# Substitutions in a minibinder against bacterial archease

The target was the bacterial protein archease: MDERRHRYKQIEHTADAGIQVFGATLGELFENAAFGLFDIIGDLERVEAGLERAVSVTATDLEALLVAWLSELNFLFQTEREIYNEFRVTRIDQAELSAVVGGEKLDLSRHEIYTEVKAVTYHQLYVKQTAAGWEAQVIFDL

The starting design was a 67-residue minibinder: RRRFARRLTEKEIRAGAFLYYFLRRHEEEGNREVILRELEIHRRRFGFESVEDVYDFAEEAYEEARR

Modelled complex:
């Protein structure tokens, strides 16, 4: 069984991609969301985490924080040409997140990229607490 | 301090074009708070004096990326 099933599952959408994300804690939820984003972008098994980058975002609520988090990582992928496969949230609450992400410089001779995410959207976005922990849903424009 | 009317680097073109799409997408949804947050983040990141400069930078980069 693929280990990623406990982190997220992809949901069907006509022209876009979406994920439902799960976590026992809020930090794990956001880590698994980031993993889901990059797992859609490319083959993370070919990524060797040789660099680390500190990332911090703030927002007014958890849904906005999730969008800010994923949007910042996608921005870094697009502009710094860094692909990440390790995500460690070091601090998170309702308004801010600090994390260290691991990955490497993009190298198209070794890395397989499936698609580019044009935007992380608010469409059908939610973050909610459940009996098992946390669940979220986010839709990406491709 | 960067000026959007000068020649953009490839990195700036990628950054601005990506940002412009994001801003336009959220304008269509009416997400004013999201737009203002992103403009301020990138104003600080690129060292612009105003959020208007960020939007102008993003638009210029978007058009440059399409050439």
């Amino acid at each position: 069984m693929d280990e990623r099933r406990h982190r997220y599952k992809q949901i069907e959408h006509t022209a876009d991609a979406g994920i439902q994300v799960f976590g026992a804690t809020l930090g794990e939820l956001f880590e698994n969301a980031a993993f889901g984003l990059f797992d859609i972008i490319g083959d993370l098994e070919r990524v060797e985490a040789g660099l680390e980058r500190a990332v911090s975002v703030t927002a007014t609520d958890l849904e906005a924080l999730l969008v800010a988090w994923l949007s910042e990582l996608n921005f870094l992928f697009q502009t710094e040409r860094e692909i990440y496969n390790e995500f460690r949230v070091t601090r998170i609450d309702q308004a801010e997140l600090s994390a260290v992400v691991g990955g490497e410089k993009l190298d198209l001779s070794r890395h397989e990229i499936y698609t580019e995410v044009k935007a992380v959207t608010y469409h059908q976005l939610y973050v909610k607490q459940t009996a098992a922990g946390w669940e979220a849903q986010v839709i990406f424009d491709l | 301090r960067r000026r959007f009317a000068r020649r953009l680097t490839e990195k700036e073109i990628r950054a601005g074009a990506f940002l412009y799409y994001f801003l336009r997408r959220h304008e269509e949804e009416g997400n004013r708070e999201v737009i203002l947050r992103e403009l301020e983040i990138h104003r600080r990141r690129f060292g612009f004096e105003s959020v208007e400069d960020v939007y102008d930078f993003a638009e210029e980069a978007y058009e440059e990326a399409r050439r």

Nothing was measured in a lab: every structure and outcome below is a computational prediction.

1. A65S, in the binder's third helix, greatly increased predicted affinity and became the parent sequence. The starting design could not be placed reliably on the target, whereas this variant could. S65 itself made no lasting contact with the target, so the contacts did not explain the gain.

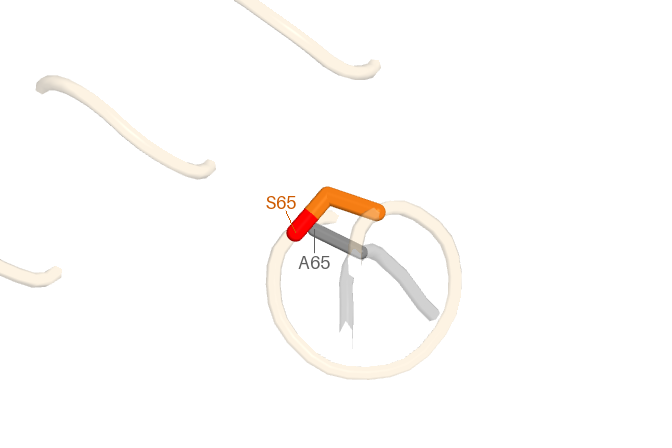
A65S, with no target residue near enough to draw; close-ups show the old side chain in gray, the new one in orange and target residues in blue. Only one of the repeated predictions is pictured each time, with dashes for its possible hydrogen bonds; a bond that most other predictions lack is treated as absent in the text.

2. N31L made the binder much less likely to bind, by the model. N31, in the loop between the first two helices, had rested against target Y122. With leucine there was no dependable binding position. The loop may have needed asparagine's particular shape or polar amide.

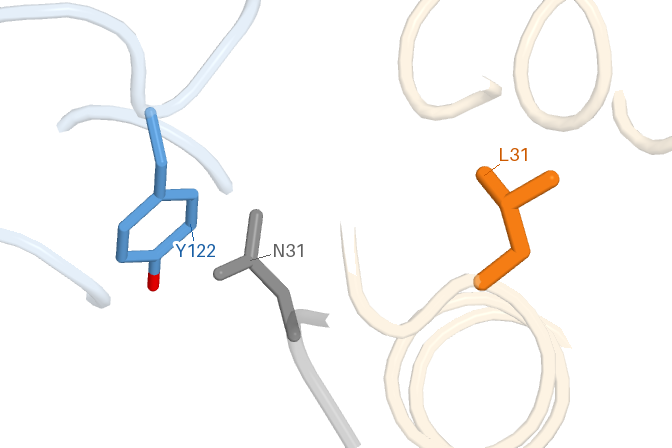
N31L superimposed on the parent's pose, with target Y122.

3. H26Y came out far behind in the prediction. In the first helix, H26 had hydrogen-bonded to the backbone of target V120 and lain against T121 and Y122. The variant's placement was uncertain, perhaps because the larger ring could not reproduce histidine's fit and hydrogen-bonding geometry.

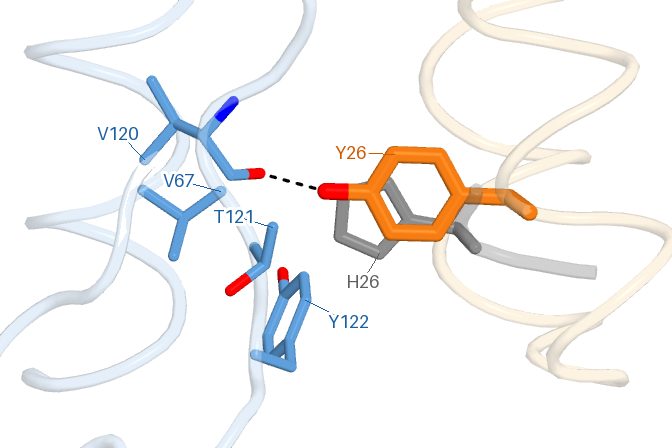
H26Y with target V67, V120, T121 and Y122.

4. With R14L, predicted affinity fell sharply. R14, in the first helix, had hydrogen-bonded to the backbone of target Q78 and T79 and touched both, along with R81. Leucine's side chain cannot make those bonds, and the model no longer settled on a complex. The bonds apparently outweighed any repulsion between R14 and R81.

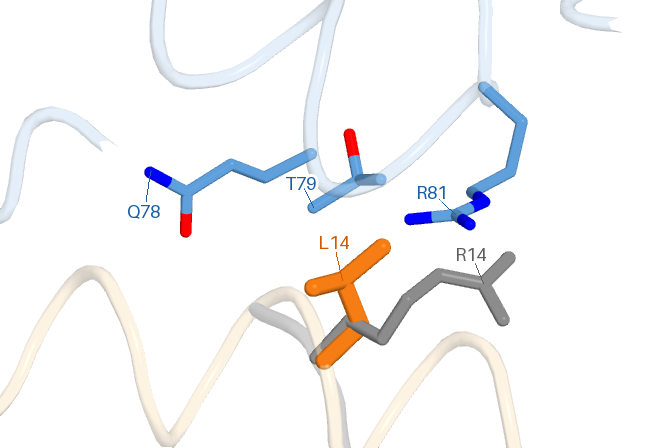
R14L superimposed on the parent's pose, with target Q78, T79 and R81.

5. F22M was a poorer predicted binder. This first-helix phenylalanine had only grazed target V67, S71 and V120, and methionine instead brushed K118 and A119. Binder L19 reached target F75, but H26 lost its bond to V120, R14 its packing against T79, and R25 its contact with A119. F22 may have mattered mainly by positioning its neighbors.

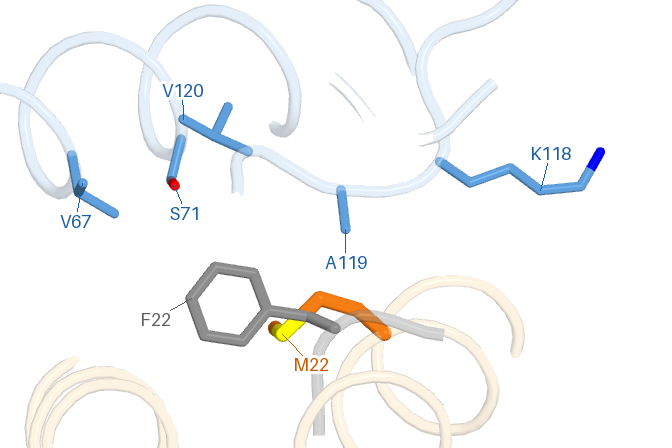
F22M with target V67, S71, K118, A119 and V120.

6. H26F was predicted to bind far more weakly. Phenylalanine still touched target T121 but lost the V120 hydrogen bond and the Y122 contact. Binder R25 also left A119 and T121, and new contacts, including a bond from binder R37 to Y122, did not compensate. Together with H26Y, this suggested that histidine's small, polar ring suited the site better than a six-membered one.

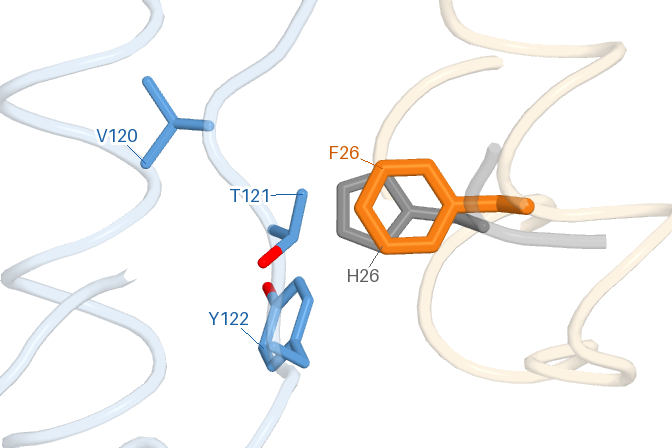
H26F with target V120, T121 and Y122.

7. N31D lowered predicted affinity greatly. Where asparagine had lain against target Y122, aspartate left the binder without a reliable placement. The two are nearly the same size, so the added charge or the lost hydrogen-bond donor was the likelier cause.

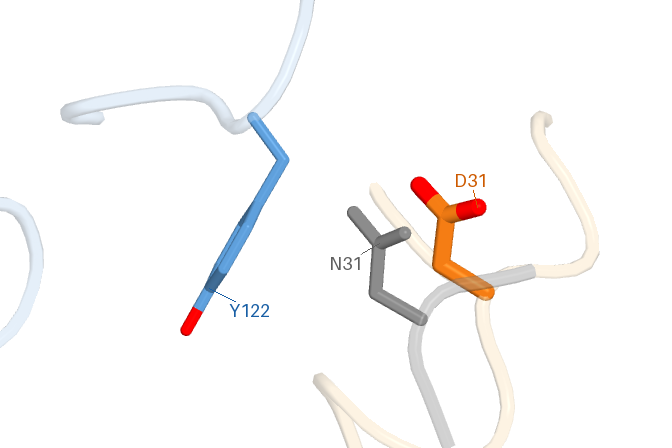
N31D with target Y122.

8. F22Y came out behind in the prediction. Tyrosine traded the light contacts with target V67, S71 and V120 for packing against A119. Binder A15 reached T79 and F18 moved from N74 to Q78, while R25 lost A119 and T121. As with methionine, the substitution seemed to disturb neighboring side chains.

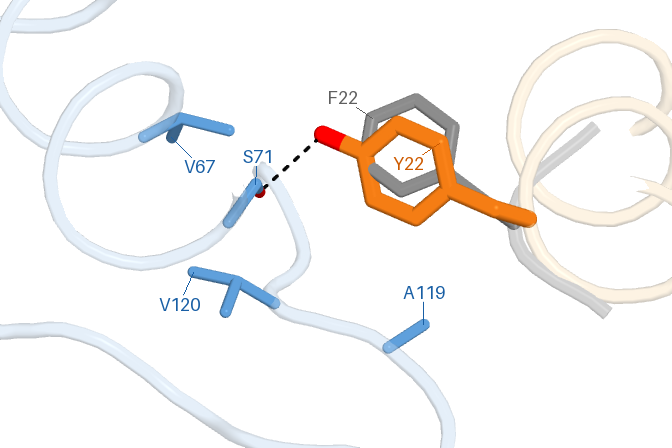
F22Y with target V67, S71, A119 and V120.

9. R25M gave a much poorer predicted binder. This first-helix arginine had stretched across target A119, T121 and D141, and without it the model found no convincing complex. Methionine is long but neutral, so the loss of positive charge beside the acidic D141 probably mattered.

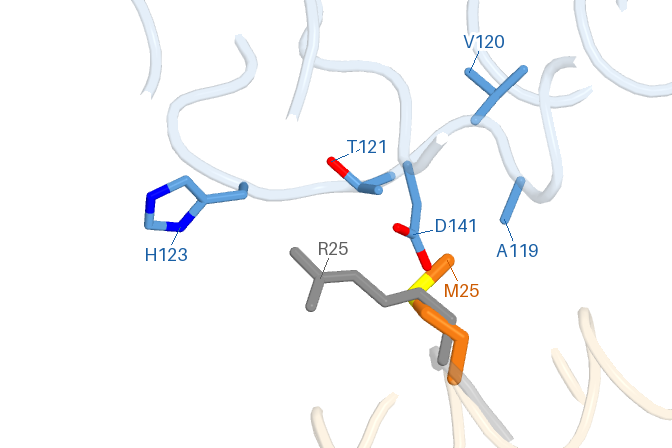
R25M with target A119, V120, T121, H123 and D141.

10. For H42I, the model judged binding far less likely. H42, in the second helix, had sat against target F75, and the variant had no well-defined position. A branched aliphatic side chain may have been a poor replacement for a compact ring at this aromatic surface.

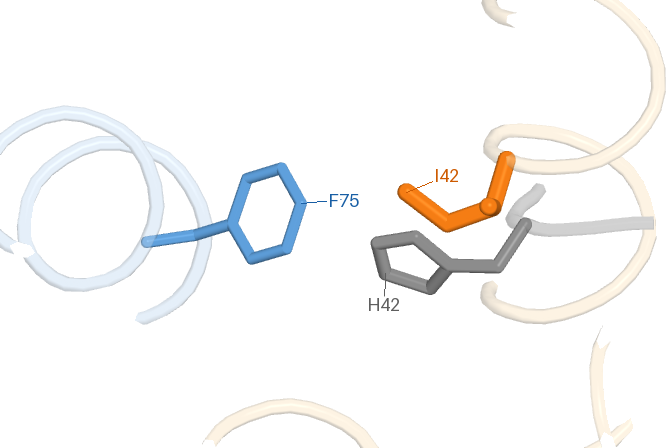
H42I with target F75.

11. L19I was predicted to bind more tightly and was carried forward. Neither side chain at this first-helix position held a contact with the target. Binder F18 gained packing against target Q78 and R37 a hydrogen bond to T60, while E29 and N31 lost their contacts with Y122. The benefit was presumably indirect, perhaps a shift in how the helices sat.

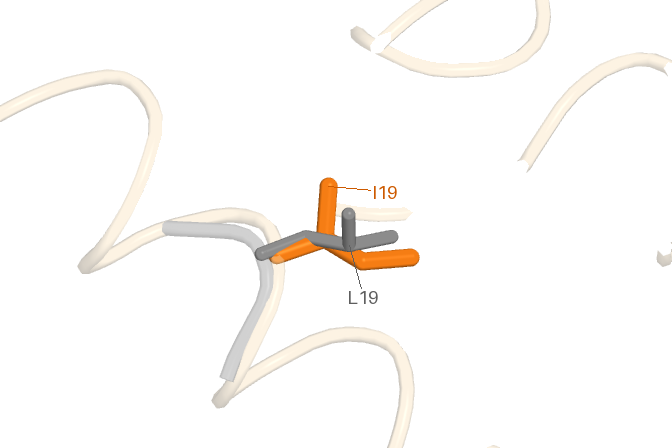
L19I, with no target residue near enough to draw.

12. H42Y caused a large drop in predicted affinity. Tyrosine lay against target F75 just as histidine had, but binder K11 lost contact with T79. Touching F75 was evidently not enough. Taken with H42I, the result pointed to histidine's particular size or polarity.

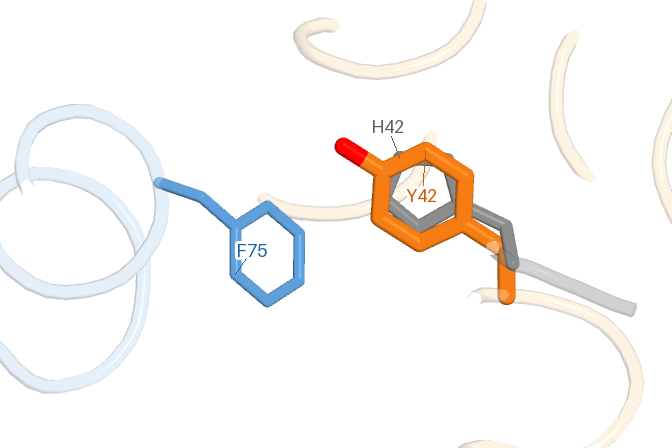
H42Y with target F75.

13. V34A, in the second helix, was a better predicted binder and became the parent sequence. Alanine kept valine's contact with target Y122, and binder R37 gained a hydrogen bond to that tyrosine, although H26 lost contact with T121. The smaller side chain may have let Y122 settle more comfortably against the helix.

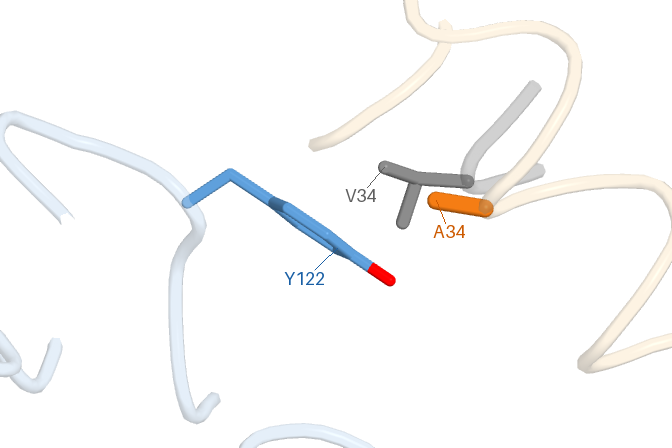
V34A with target Y122.

14. N31Y finished far behind the parent sequence in the prediction. Asparagine was again touching target Y122 in the parent, and tyrosine did likewise. Binder F22 gained V67, and H26 gained T121 and a bond to the Y122 backbone, while F18 lost Q78. These contacts did not explain so large a fall, but all three replacements suggested that the loop needed asparagine itself.

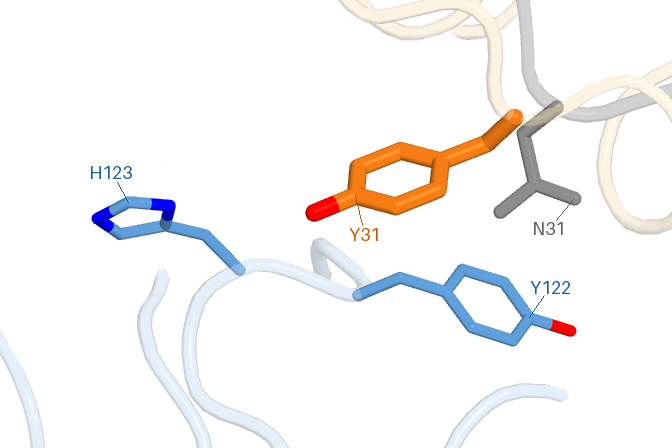
N31Y with target Y122 and H123.

15. With A34G, the binder was predicted to bind much more weakly. Alanine had packed against target Y122, whereas glycine scarcely reached it, and a regained bond from binder H26 to the V120 backbone did not make up the difference. Glycine also tends to destabilize helices. A methyl group therefore looked like the right amount of bulk, with valine offering more than was useful.

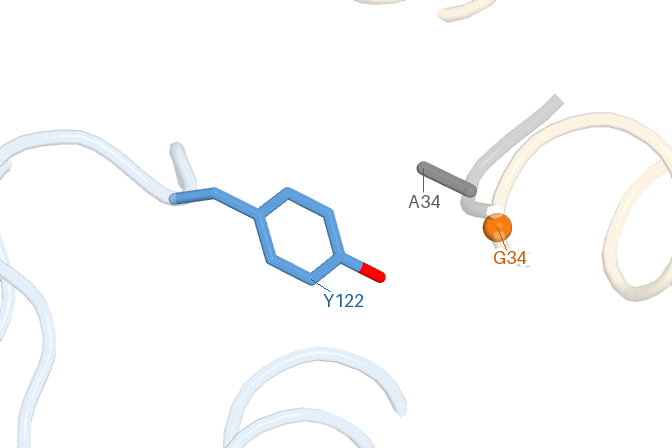
A34G with target Y122.

16. R14M decreased predicted affinity. Methionine only skimmed target Q78 and T79, giving up arginine's hydrogen bonds to their backbone and its contact with R81. As with leucine, removing the like charge beside R81 apparently did not repay the lost bonds.

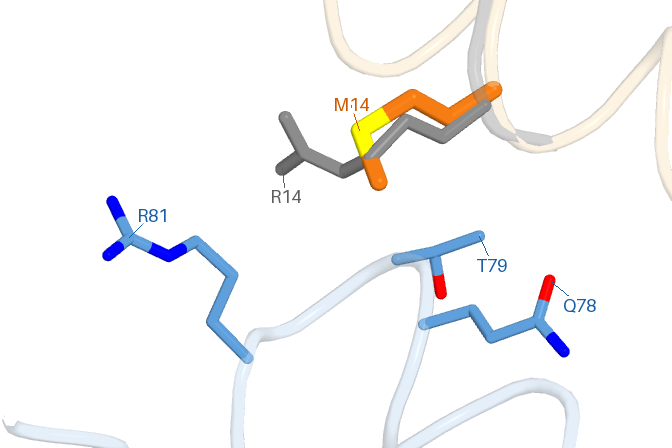
R14M with target Q78, T79 and R81.

17. A15W was far less likely to bind, by the model. A15, in the first helix, had fitted against target F75, and with tryptophan the binder could not be placed with any confidence. There was probably no room for an indole where a methyl group already reached the target.

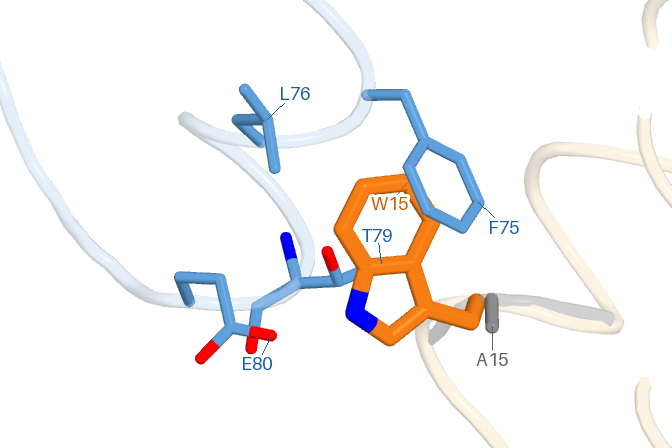
A15W superimposed on the parent's pose, with target F75, L76, T79 and E80.

18. I41K came out ahead in the prediction and was kept. I41, in the second helix, had made no lasting contact with the target, whereas lysine formed a salt bridge with target E72. Binder H26 also recovered its bond to the V120 backbone. Reaching a nearby carboxylate with a long, positive side chain plausibly accounted for the gain.

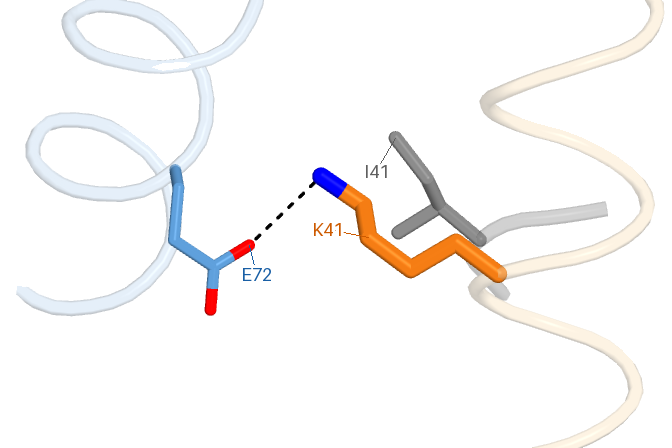
I41K with target E72.

The best design, A65S/L19I/V34A/I41K, had a confidently modelled interface and was a far better predicted binder than the start: RRRFARRLTEKEIRAGAFIYYFLRRHEEEGNREAILRELEKHRRRFGFESVEDVYDFAEEAYEESRR

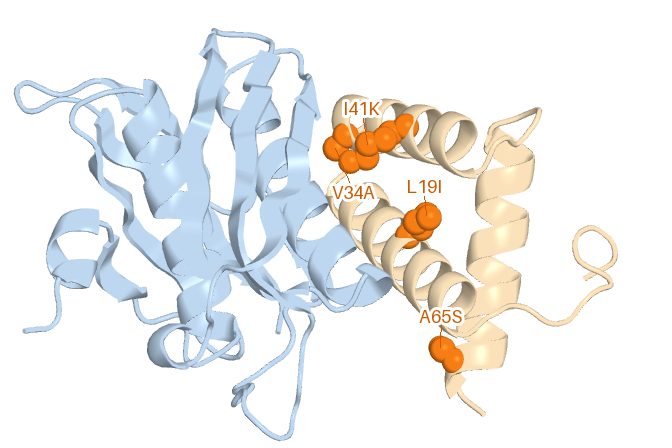
The final complex, with the target in pale blue, the binder in pale orange and the side chains that differ from the start as orange spheres.

The predictions favored a binder whose first two helices covered target F75 and the stretch from K118 to Y122. Around F75 lay binder A15, F18, H42, R45 and F46, with alanine preferred to tryptophan at 15 and histidine to isoleucine or tyrosine at 42. Target Y122 was met by binder H26, N31 and A34, and the model preferred histidine able to bond to the V120 backbone, asparagine in the loop, and a single methyl group at 34.

Positive side chains suited the surrounding acidic residues. In the final model, binder K11 paired with target E80, R25 with D141, and both K41 and R45 with E72, while binder Y21 also hydrogen-bonded to D141. Arginine was favored at 14 for its likely role in bonding to the Q78 and T79 backbone, despite the nearby R81. Of these positions, only 14, 25 and 41 were varied.

The predictions argued against hydrophobic replacements for the polar contact residues, a negative charge at 31, bulk at 15 and glycine at 34. They also favored F22, I19 and S65, which touched the target little or not at all, so direct contacts alone were an incomplete guide to predicted affinity.